# A nanobody against phosphoheptose isomerase, swap by swap

The starting design was a nanobody modelled against phosphoheptose isomerase from Mycobacterium tuberculosis, with all three of its binding loops (CDRs) resting on a patch of helices, strands and loops. Every structure and outcome here was computed, and no affinity was measured.

Target sequence: MCTARTAEEIFVETIAVKTRILNDRVLLEAARAIGDRLIAGYRAGARVFMCGNGGSAADAQHFAAELTGHLIFDRPPLGAEALHANSSHLTAVANDYDYDTVFARALEGSARPGDTLFAISTSGNSMSVLRAAKTARELGVTVVAMTGESGGQLAEFADFLINVPSRDTGRIQESHIVFIHAISEHVEHALFAPRQ

Starting nanobody: EVQLVESGGGLVQPGRSLTLSCAASGSTLRFFGMGWYRQAPGKQRELVAAILNDYKKYADSVKGRFTISRDNAKNSIYLQMNSLRPEDTALYYCARVIFSGERAHYWGQGTQVTVSS

Computed backbone of the complex, before any changes:
Amino acid sequence: MCTARTAEEIFVETIAVKTRILNDRVLLEAARAIGDRLIAGYRAGARVFMCGNGGSAADAQHFAAELTGHLIFDRPPLGAEALHANSSHLTAVANDYDYDTVFARALEGSARPGDTLFAISTSGNSMSVLRAAKTARELGVTVVAMTGESGGQLAEFADFLINVPSRDTGRIQESHIVFIHAISEHVEHALFAPRQ
Amino acid sequence: EVQLVESGGGLVQPGRSLTLSCAASGSTLRFFGMGWYRQAPGKQRELVAAILNDYKKYADSVKGRFTISRDNAKNSIYLQMNSLRPEDTALYYCARVIFSGERAHYWGQGTQVTVSS
């Protein structure tokens, strides 16, 4: 029987994962490139979509709120949408078709070429997220995959990959939110920072 | 629809230099990882060099001899190949690259480089 990890042990683990990220030039450069892509997209009138399940759905709507609301500056909203957020859509599509299509169908109805999808799956193997990423590619939508260490099947559809160096869902999600905040701050600052 | 077109291959003697070019259409290269791969007859395709932002990565066999670069204004990447050796003989491809896992998408048709005395 596995003993529960203490809060101290969890903090030690999350610090270790974040230290590996800090020493990973590929991940840090990917985050910068993603931010730059979003900035160019917003200047051209594009929107950002995000999807995931469970804690990754929470991350998706948190990210959307950073963009539609604000993080640092009092500024106009940026177009963003978490694909699980319309619960009527979610339940109707899951009931009438299957759950695997809920995000893909929402994306198909809203996204245009030049938009970006953040596909969030700690395993990289969630079918509903994989189908959304595949649909995004067919629509000319840029795919940013946010995963754990392996990247899973999702990496095969990605234009950018943030694969956190952990296999532990909690540690992965904690690190995903750090990237979300970093990207949001970069985008907001580039588009709206006061000149003084 | 992303299209990548390689050029600049040819027959050269050992020790000489070539510059390969890859021009993209249908999408800007600016934000994406890009790379050069090569495939010798009977061998698997291997990564030669890749670039993301200012970060560059090279196969051990070409470090110090090859340089990857990008010109965003021309929507192109380049591979400067110096001190060429017979073992550099291959069909060279450019592609969009995800550095993690070294996965690639949107391949060109390739340009042949032959190094022989």

Residues are numbered sequentially along each chain, without an antibody scheme. In CDR1, Phe31 lay against the target's helical Asp36, Arg37 and Ala40, and Phe32 against its Asp159 and Phe160. In CDR2, Leu52, Asn53 and Tyr55 gathered around target Glu29, while Asp54 formed a salt bridge with target Arg32. CDR3 reached across the target's Val26, Arg137 and much of the stretch from Ala155 to Asn163. A script chose the swaps, and each step was compared with the parent, the best design up to that point.

Step 1. With p.Glu102Leu, predicted binding was essentially unchanged. Neither glutamate nor leucine at this CDR3 position made lasting contact with the target, and the small shifts elsewhere brought no net benefit. The starting design remained the parent.

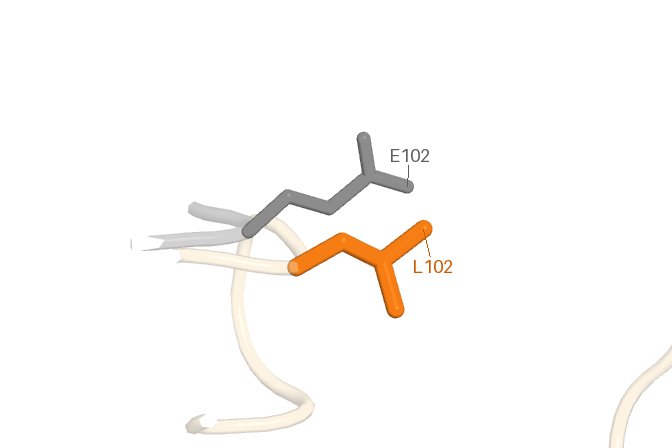
The p.Glu102Leu swap, with the old side chain in gray and the new in orange; target residues, blue in other close-ups, are too distant to appear. The close-ups each come from a single predicted structure, whose polar contacts are dashed; only those that persist from model to model count as bonds in the text.

Step 2. The p.Asn53Ser variant was a far poorer predicted binder and was dropped. In CDR2, Asn53 had hydrogen-bonded to both the backbone and side chain of target Glu29 and leaned on target Arg32. With serine, the nanobody could not be placed reliably, perhaps because a short hydroxyl side chain cannot reproduce the amide's bonds.

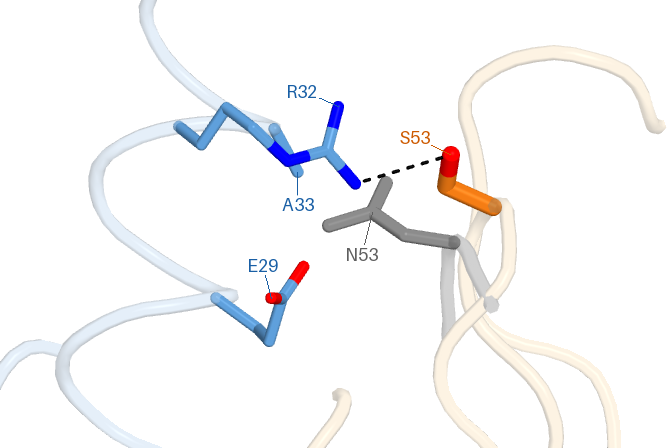
The p.Asn53Ser swap beside target Glu29, Arg32 and Ala33.

Step 3. Predicted affinity decreased sharply with p.Phe99Leu + p.Gly101Leu, so the parent stayed. In CDR3, Phe99 had touched target Val26, while Gly101 had no regular partner. The variant had no dependable pose, and this step alone could not assign blame to either swap.

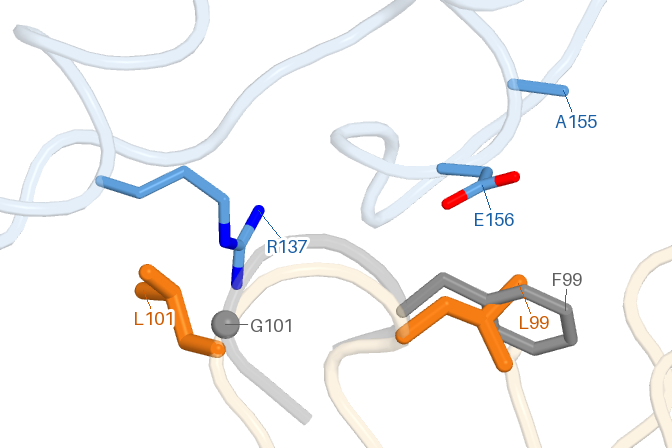
The p.Phe99Leu + p.Gly101Leu swaps, with the old binder laid onto the new pose, near target Arg137, Ala155 and Glu156.

Step 4. On its own, p.Phe99Leu improved predicted binding and was carried forward. Leucine kept the contact with target Val26, and binder Ile98 gained one with target Asp159. A smaller aliphatic side chain may fit against valine more comfortably than a ring does. The result also implicated Leu101 in the loss at step 3.

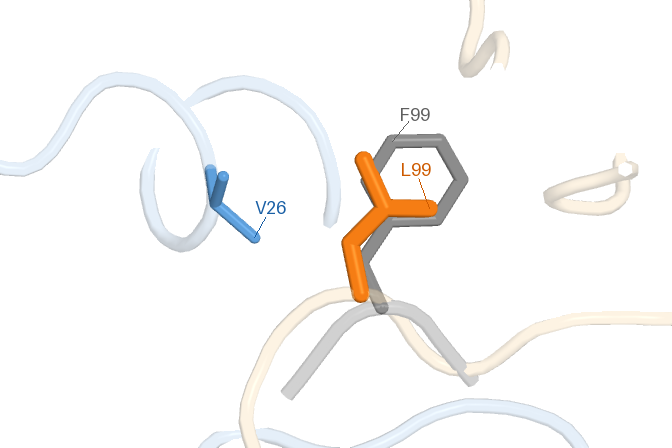
The p.Phe99Leu swap next to target Val26.

Step 5. The p.Phe32Tyr + p.Gly101Leu variant was expected to be a much weaker binder and was set aside. Binder Phe32 had rested on target Asp159 and Phe160, and Gly101 had made no stable contact. No trustworthy pose emerged to explain the loss, though Leu101 was again involved.

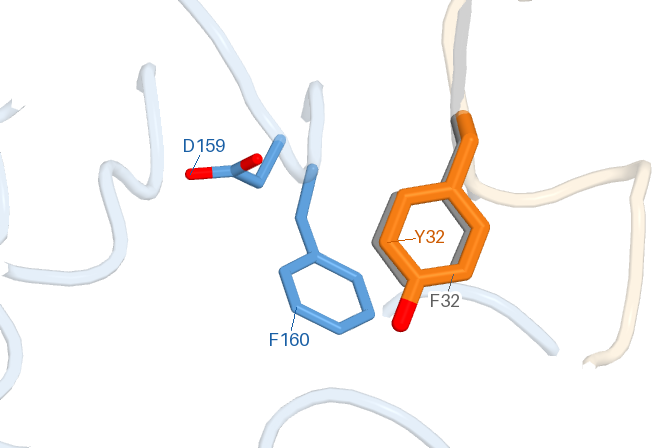
The p.Phe32Tyr swap, with the old binder laid onto the new pose, by target Asp159 and Phe160.

Step 6. Taken alone, p.Phe32Tyr left predicted affinity about the same and was not kept. Tyrosine stayed on target Phe160 but left Asp159. Among other shifts, binder Phe31 reached target Phe160, while binder Leu52 lost target Ala30. Since the added hydroxyl was tolerated, Leu101 was the likely problem in step 5.

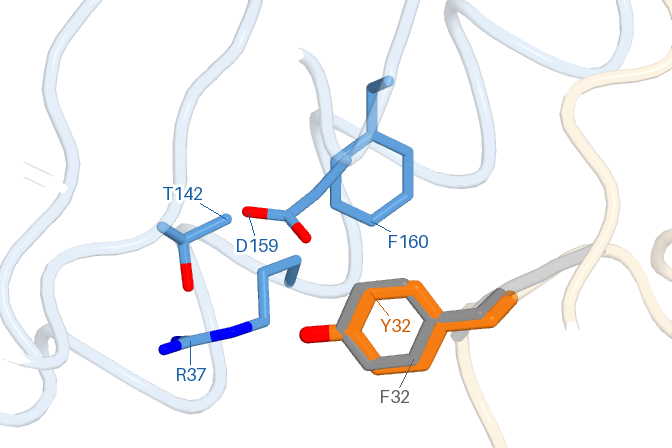
The p.Phe32Tyr swap among target Arg37, Thr142, Asp159 and Phe160.

Step 7. With p.Phe31Ile + p.Ile98Val, predicted binding was greatly reduced, and the parent stood. Binder Phe31 had covered target Asp36, Arg37 and Ala40, and binder Ile98 had met target Ala158, Asp159 and Leu161. Both swaps trimmed nonpolar surface, which may have loosened the fit, but the pose was uncertain and their effects could not be separated.

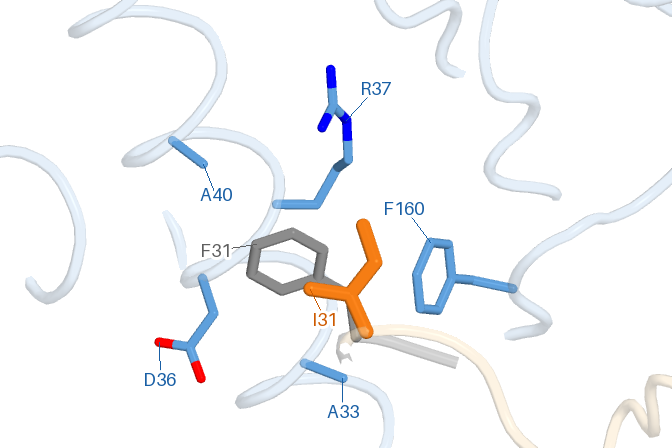
The p.Phe31Ile swap with target Ala33, Asp36, Arg37, Ala40 and Phe160.

Step 8. Tried on the Leu99 parent, p.Asn53Ser decreased predicted affinity and was again discarded. This time the contacts could be read: serine hydrogen-bonded to target Arg32 but made none of asparagine's bonds to target Glu29. That supported the idea that this position needs the amide's reach, and that a hydrogen bond elsewhere is a poor substitute.

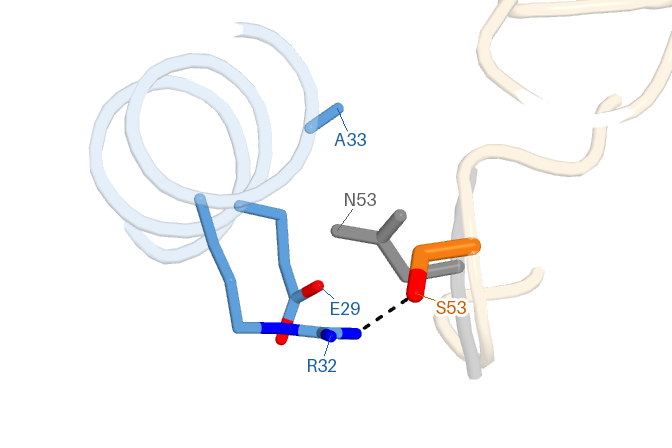
The p.Asn53Ser swap with target Glu29, Arg32 and Ala33 around it.

Step 9. Combining p.Phe32Tyr + p.Glu102Leu gave a better predicted binder, which became the parent. Binder Tyr32 again kept target Phe160 and gave up Asp159, while position 102 still had no firm partner. Binder Phe31 gained target Phe160, and binder Arg103 formed a hydrogen bond to the backbone of target Ser150. Each swap had been neutral alone, albeit on different parents, so the benefit seemed to depend on the combination.

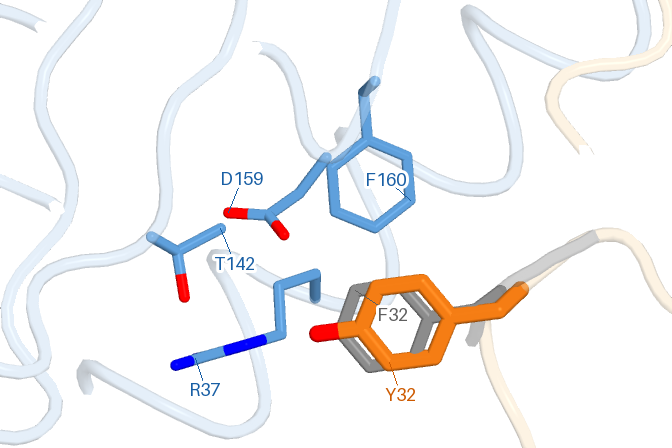
The p.Phe32Tyr swap facing target Arg37, Thr142, Asp159 and Phe160.

Step 10. Predicted affinity decreased steeply with p.Phe31Leu, which was rejected. The CDR1 ring had spanned the target's helical Asp36, Arg37 and Ala40 and its strand residue Phe160. Leucine yielded no convincing placement. Hydrophobicity alone was apparently insufficient, and a broad, flat ring may be needed to bridge these surfaces.

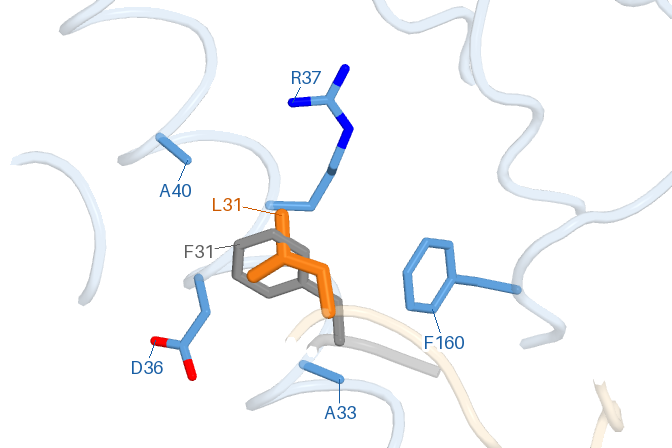
The p.Phe31Leu swap beside target Ala33, Asp36, Arg37, Ala40 and Phe160.

Step 11. The pair p.Lys56Thr + p.His105Asn made a far poorer predicted binder and was not retained. Position 56 in CDR2 had no persistent contact before or after. In CDR3, His105 had lain against target Glu156, whereas asparagine hydrogen-bonded to the backbone of target Ala158. The contacts gained in step 9 disappeared, although binder Asp54 formed a salt bridge with target Arg32. Neither swap could be singled out.

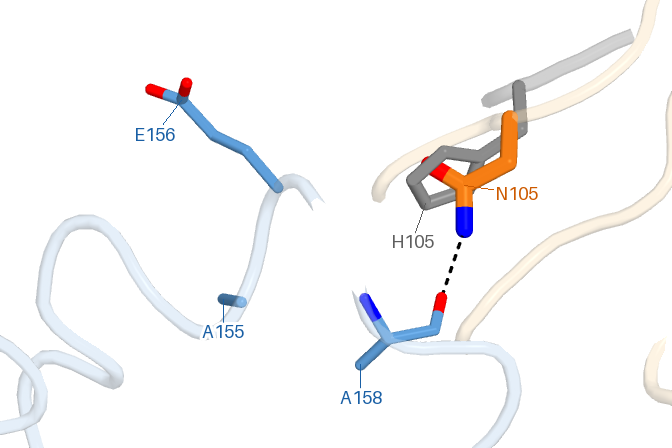
The p.His105Asn swap near target Ala155, Glu156 and Ala158.

Step 12. With p.Phe31Glu, the nanobody was expected to be a much weaker binder, and the parent was kept. No reliable pose was found. Glutamate might in principle pair with target Arg37, but it removed the ring that had covered this patch and probably put a negative charge close to target Asp36.

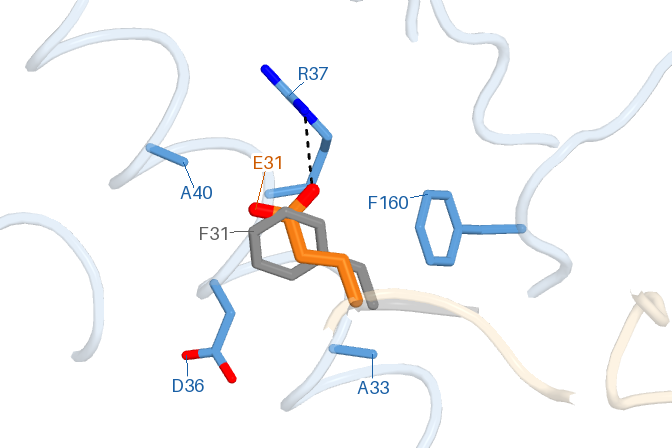
The p.Phe31Glu swap among target Ala33, Asp36, Arg37, Ala40 and Phe160.

Step 13. Predicted binding was heavily reduced by p.Tyr32Phe + p.Asn53Ser, and neither swap was adopted. Binder Tyr32 had sat on target Phe160 and binder Asn53 had bonded to target Glu29, but the variant's placement was too uncertain to read. Steps 2 and 8 made serine the likelier cause, though the return to phenylalanine may have contributed.

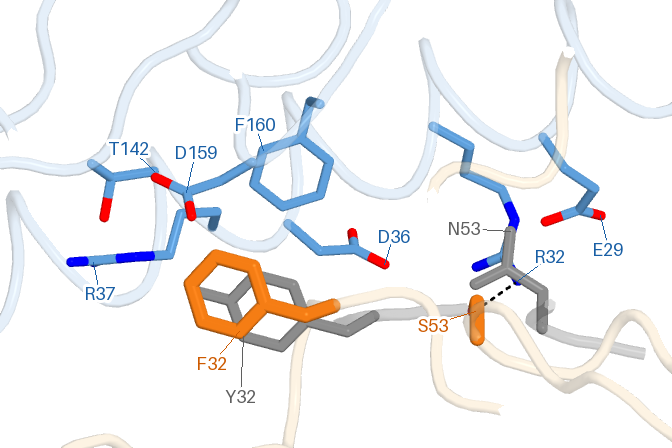
The p.Tyr32Phe + p.Asn53Ser swaps with target residues including Glu29, Arg32, Asp159 and Phe160.

Step 14. With p.His105Tyr, predicted affinity decreased, so histidine stayed. Tyrosine exchanged the contact with target Glu156 for a hydrogen bond to the backbone of target Asp159. Despite some gains elsewhere, binder Ile98 lost target Ala158 and binder Arg103 lost target Ser150. As in step 11, a new backbone bond brought no advantage, suggesting that histidine's size and shape suited the loop better.

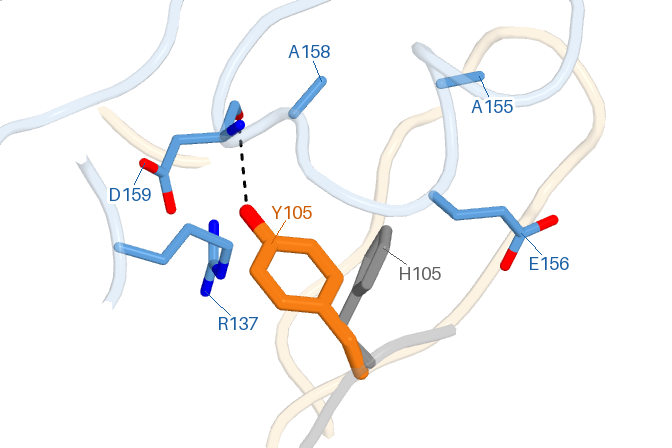
The p.His105Tyr swap by target Arg137, Ala155, Glu156, Ala158 and Asp159.

Step 15. The p.Gly101Leu variant was expected to be a stronger binder and became the parent. Where glycine had offered no side chain, leucine reached the target's strand residue Leu161, a natural hydrophobic partner. Binder Ile98 shifted from target Ala158 to Phe160, and binder Arg103 lost its bond to target Ser150. This design differed from the step 5 variant only in having Leu102 instead of glutamate. That neighbor may have let the loop accommodate Leu101, though the contacts did not show how.

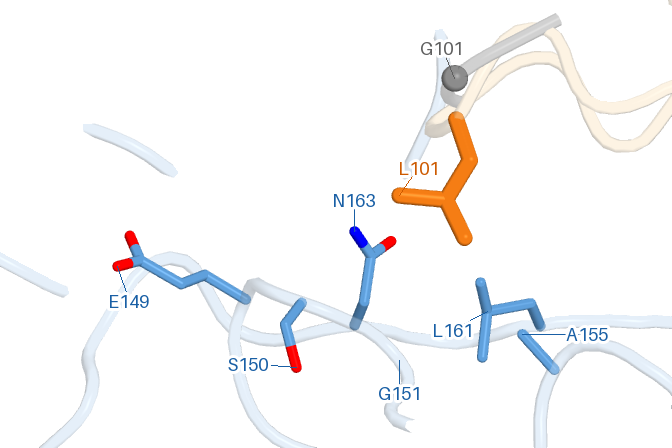
The p.Gly101Leu swap with target Glu149, Ser150, Gly151, Ala155, Leu161 and Asn163.

Step 16. After p.Arg96His, predicted binding was about level, and the parent was retained. Arg96 in CDR3 had formed a salt bridge with target Asp159, while histidine found no lasting partner. Binder Tyr32 picked up a contact with that aspartate, and binder Asp54 came near the like-charged target Glu29. The salt bridge seemed dispensable, perhaps because pairing charges costs them favorable contact with water.

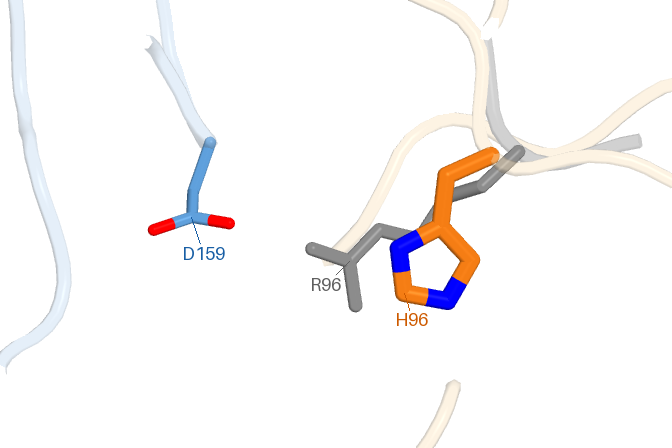
The p.Arg96His swap opposite target Asp159.

The best design came from step 15. It carried p.Phe32Tyr + p.Phe99Leu + p.Gly101Leu + p.Glu102Leu and was a far better predicted binder than the start, with a confidently modelled interface.

Final nanobody: EVQLVESGGGLVQPGRSLTLSCAASGSTLRFYGMGWYRQAPGKQRELVAAILNDYKKYADSVKGRFTISRDNAKNSIYLQMNSLRPEDTALYYCARVILSLLRAHYWGQGTQVTVSS

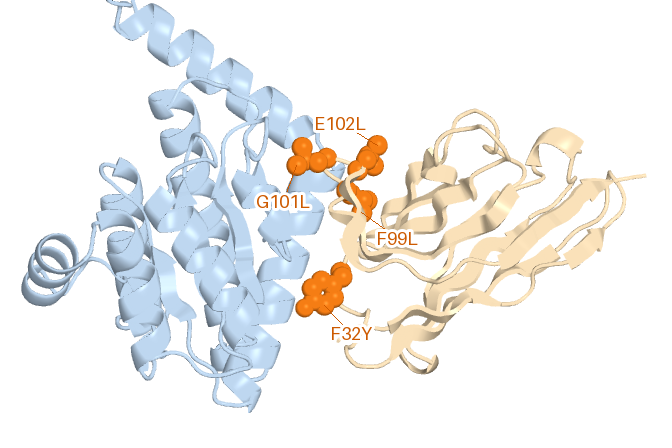
The whole final complex, with the target in pale blue, the binder in pale orange and the side chains that differ from the start as orange spheres.

Against this target, the predictions favored aromatic side chains in CDR1, with Phe31 spanning the target's Asp36, Arg37, Ala40 and Phe160, and Tyr32 joining it on Phe160. In CDR2 they favored the amide of Asn53 bonded to target Glu29, flanked by Leu52 and Tyr55 on the same helical stretch. In CDR3 they favored aliphatic packing: Ile98 on target Phe160 and Leu161, Leu99 on target Val26, and Leu101 on target Leu161. Hydrogen bonds from binder Ser100 to target Asn163 and from binder Tyr106 to target Arg137 completed the interface, though neither position was varied.

The predictions argued against leucine or glutamate at binder position 31 and serine at 53. They also favored keeping His105, even though it had no steady contact in the final model, whereas Arg96 could give way to histidine. Leu101 helped only in the design that also carried Tyr32 and Leu102, and was best avoided while glutamate remained beside it.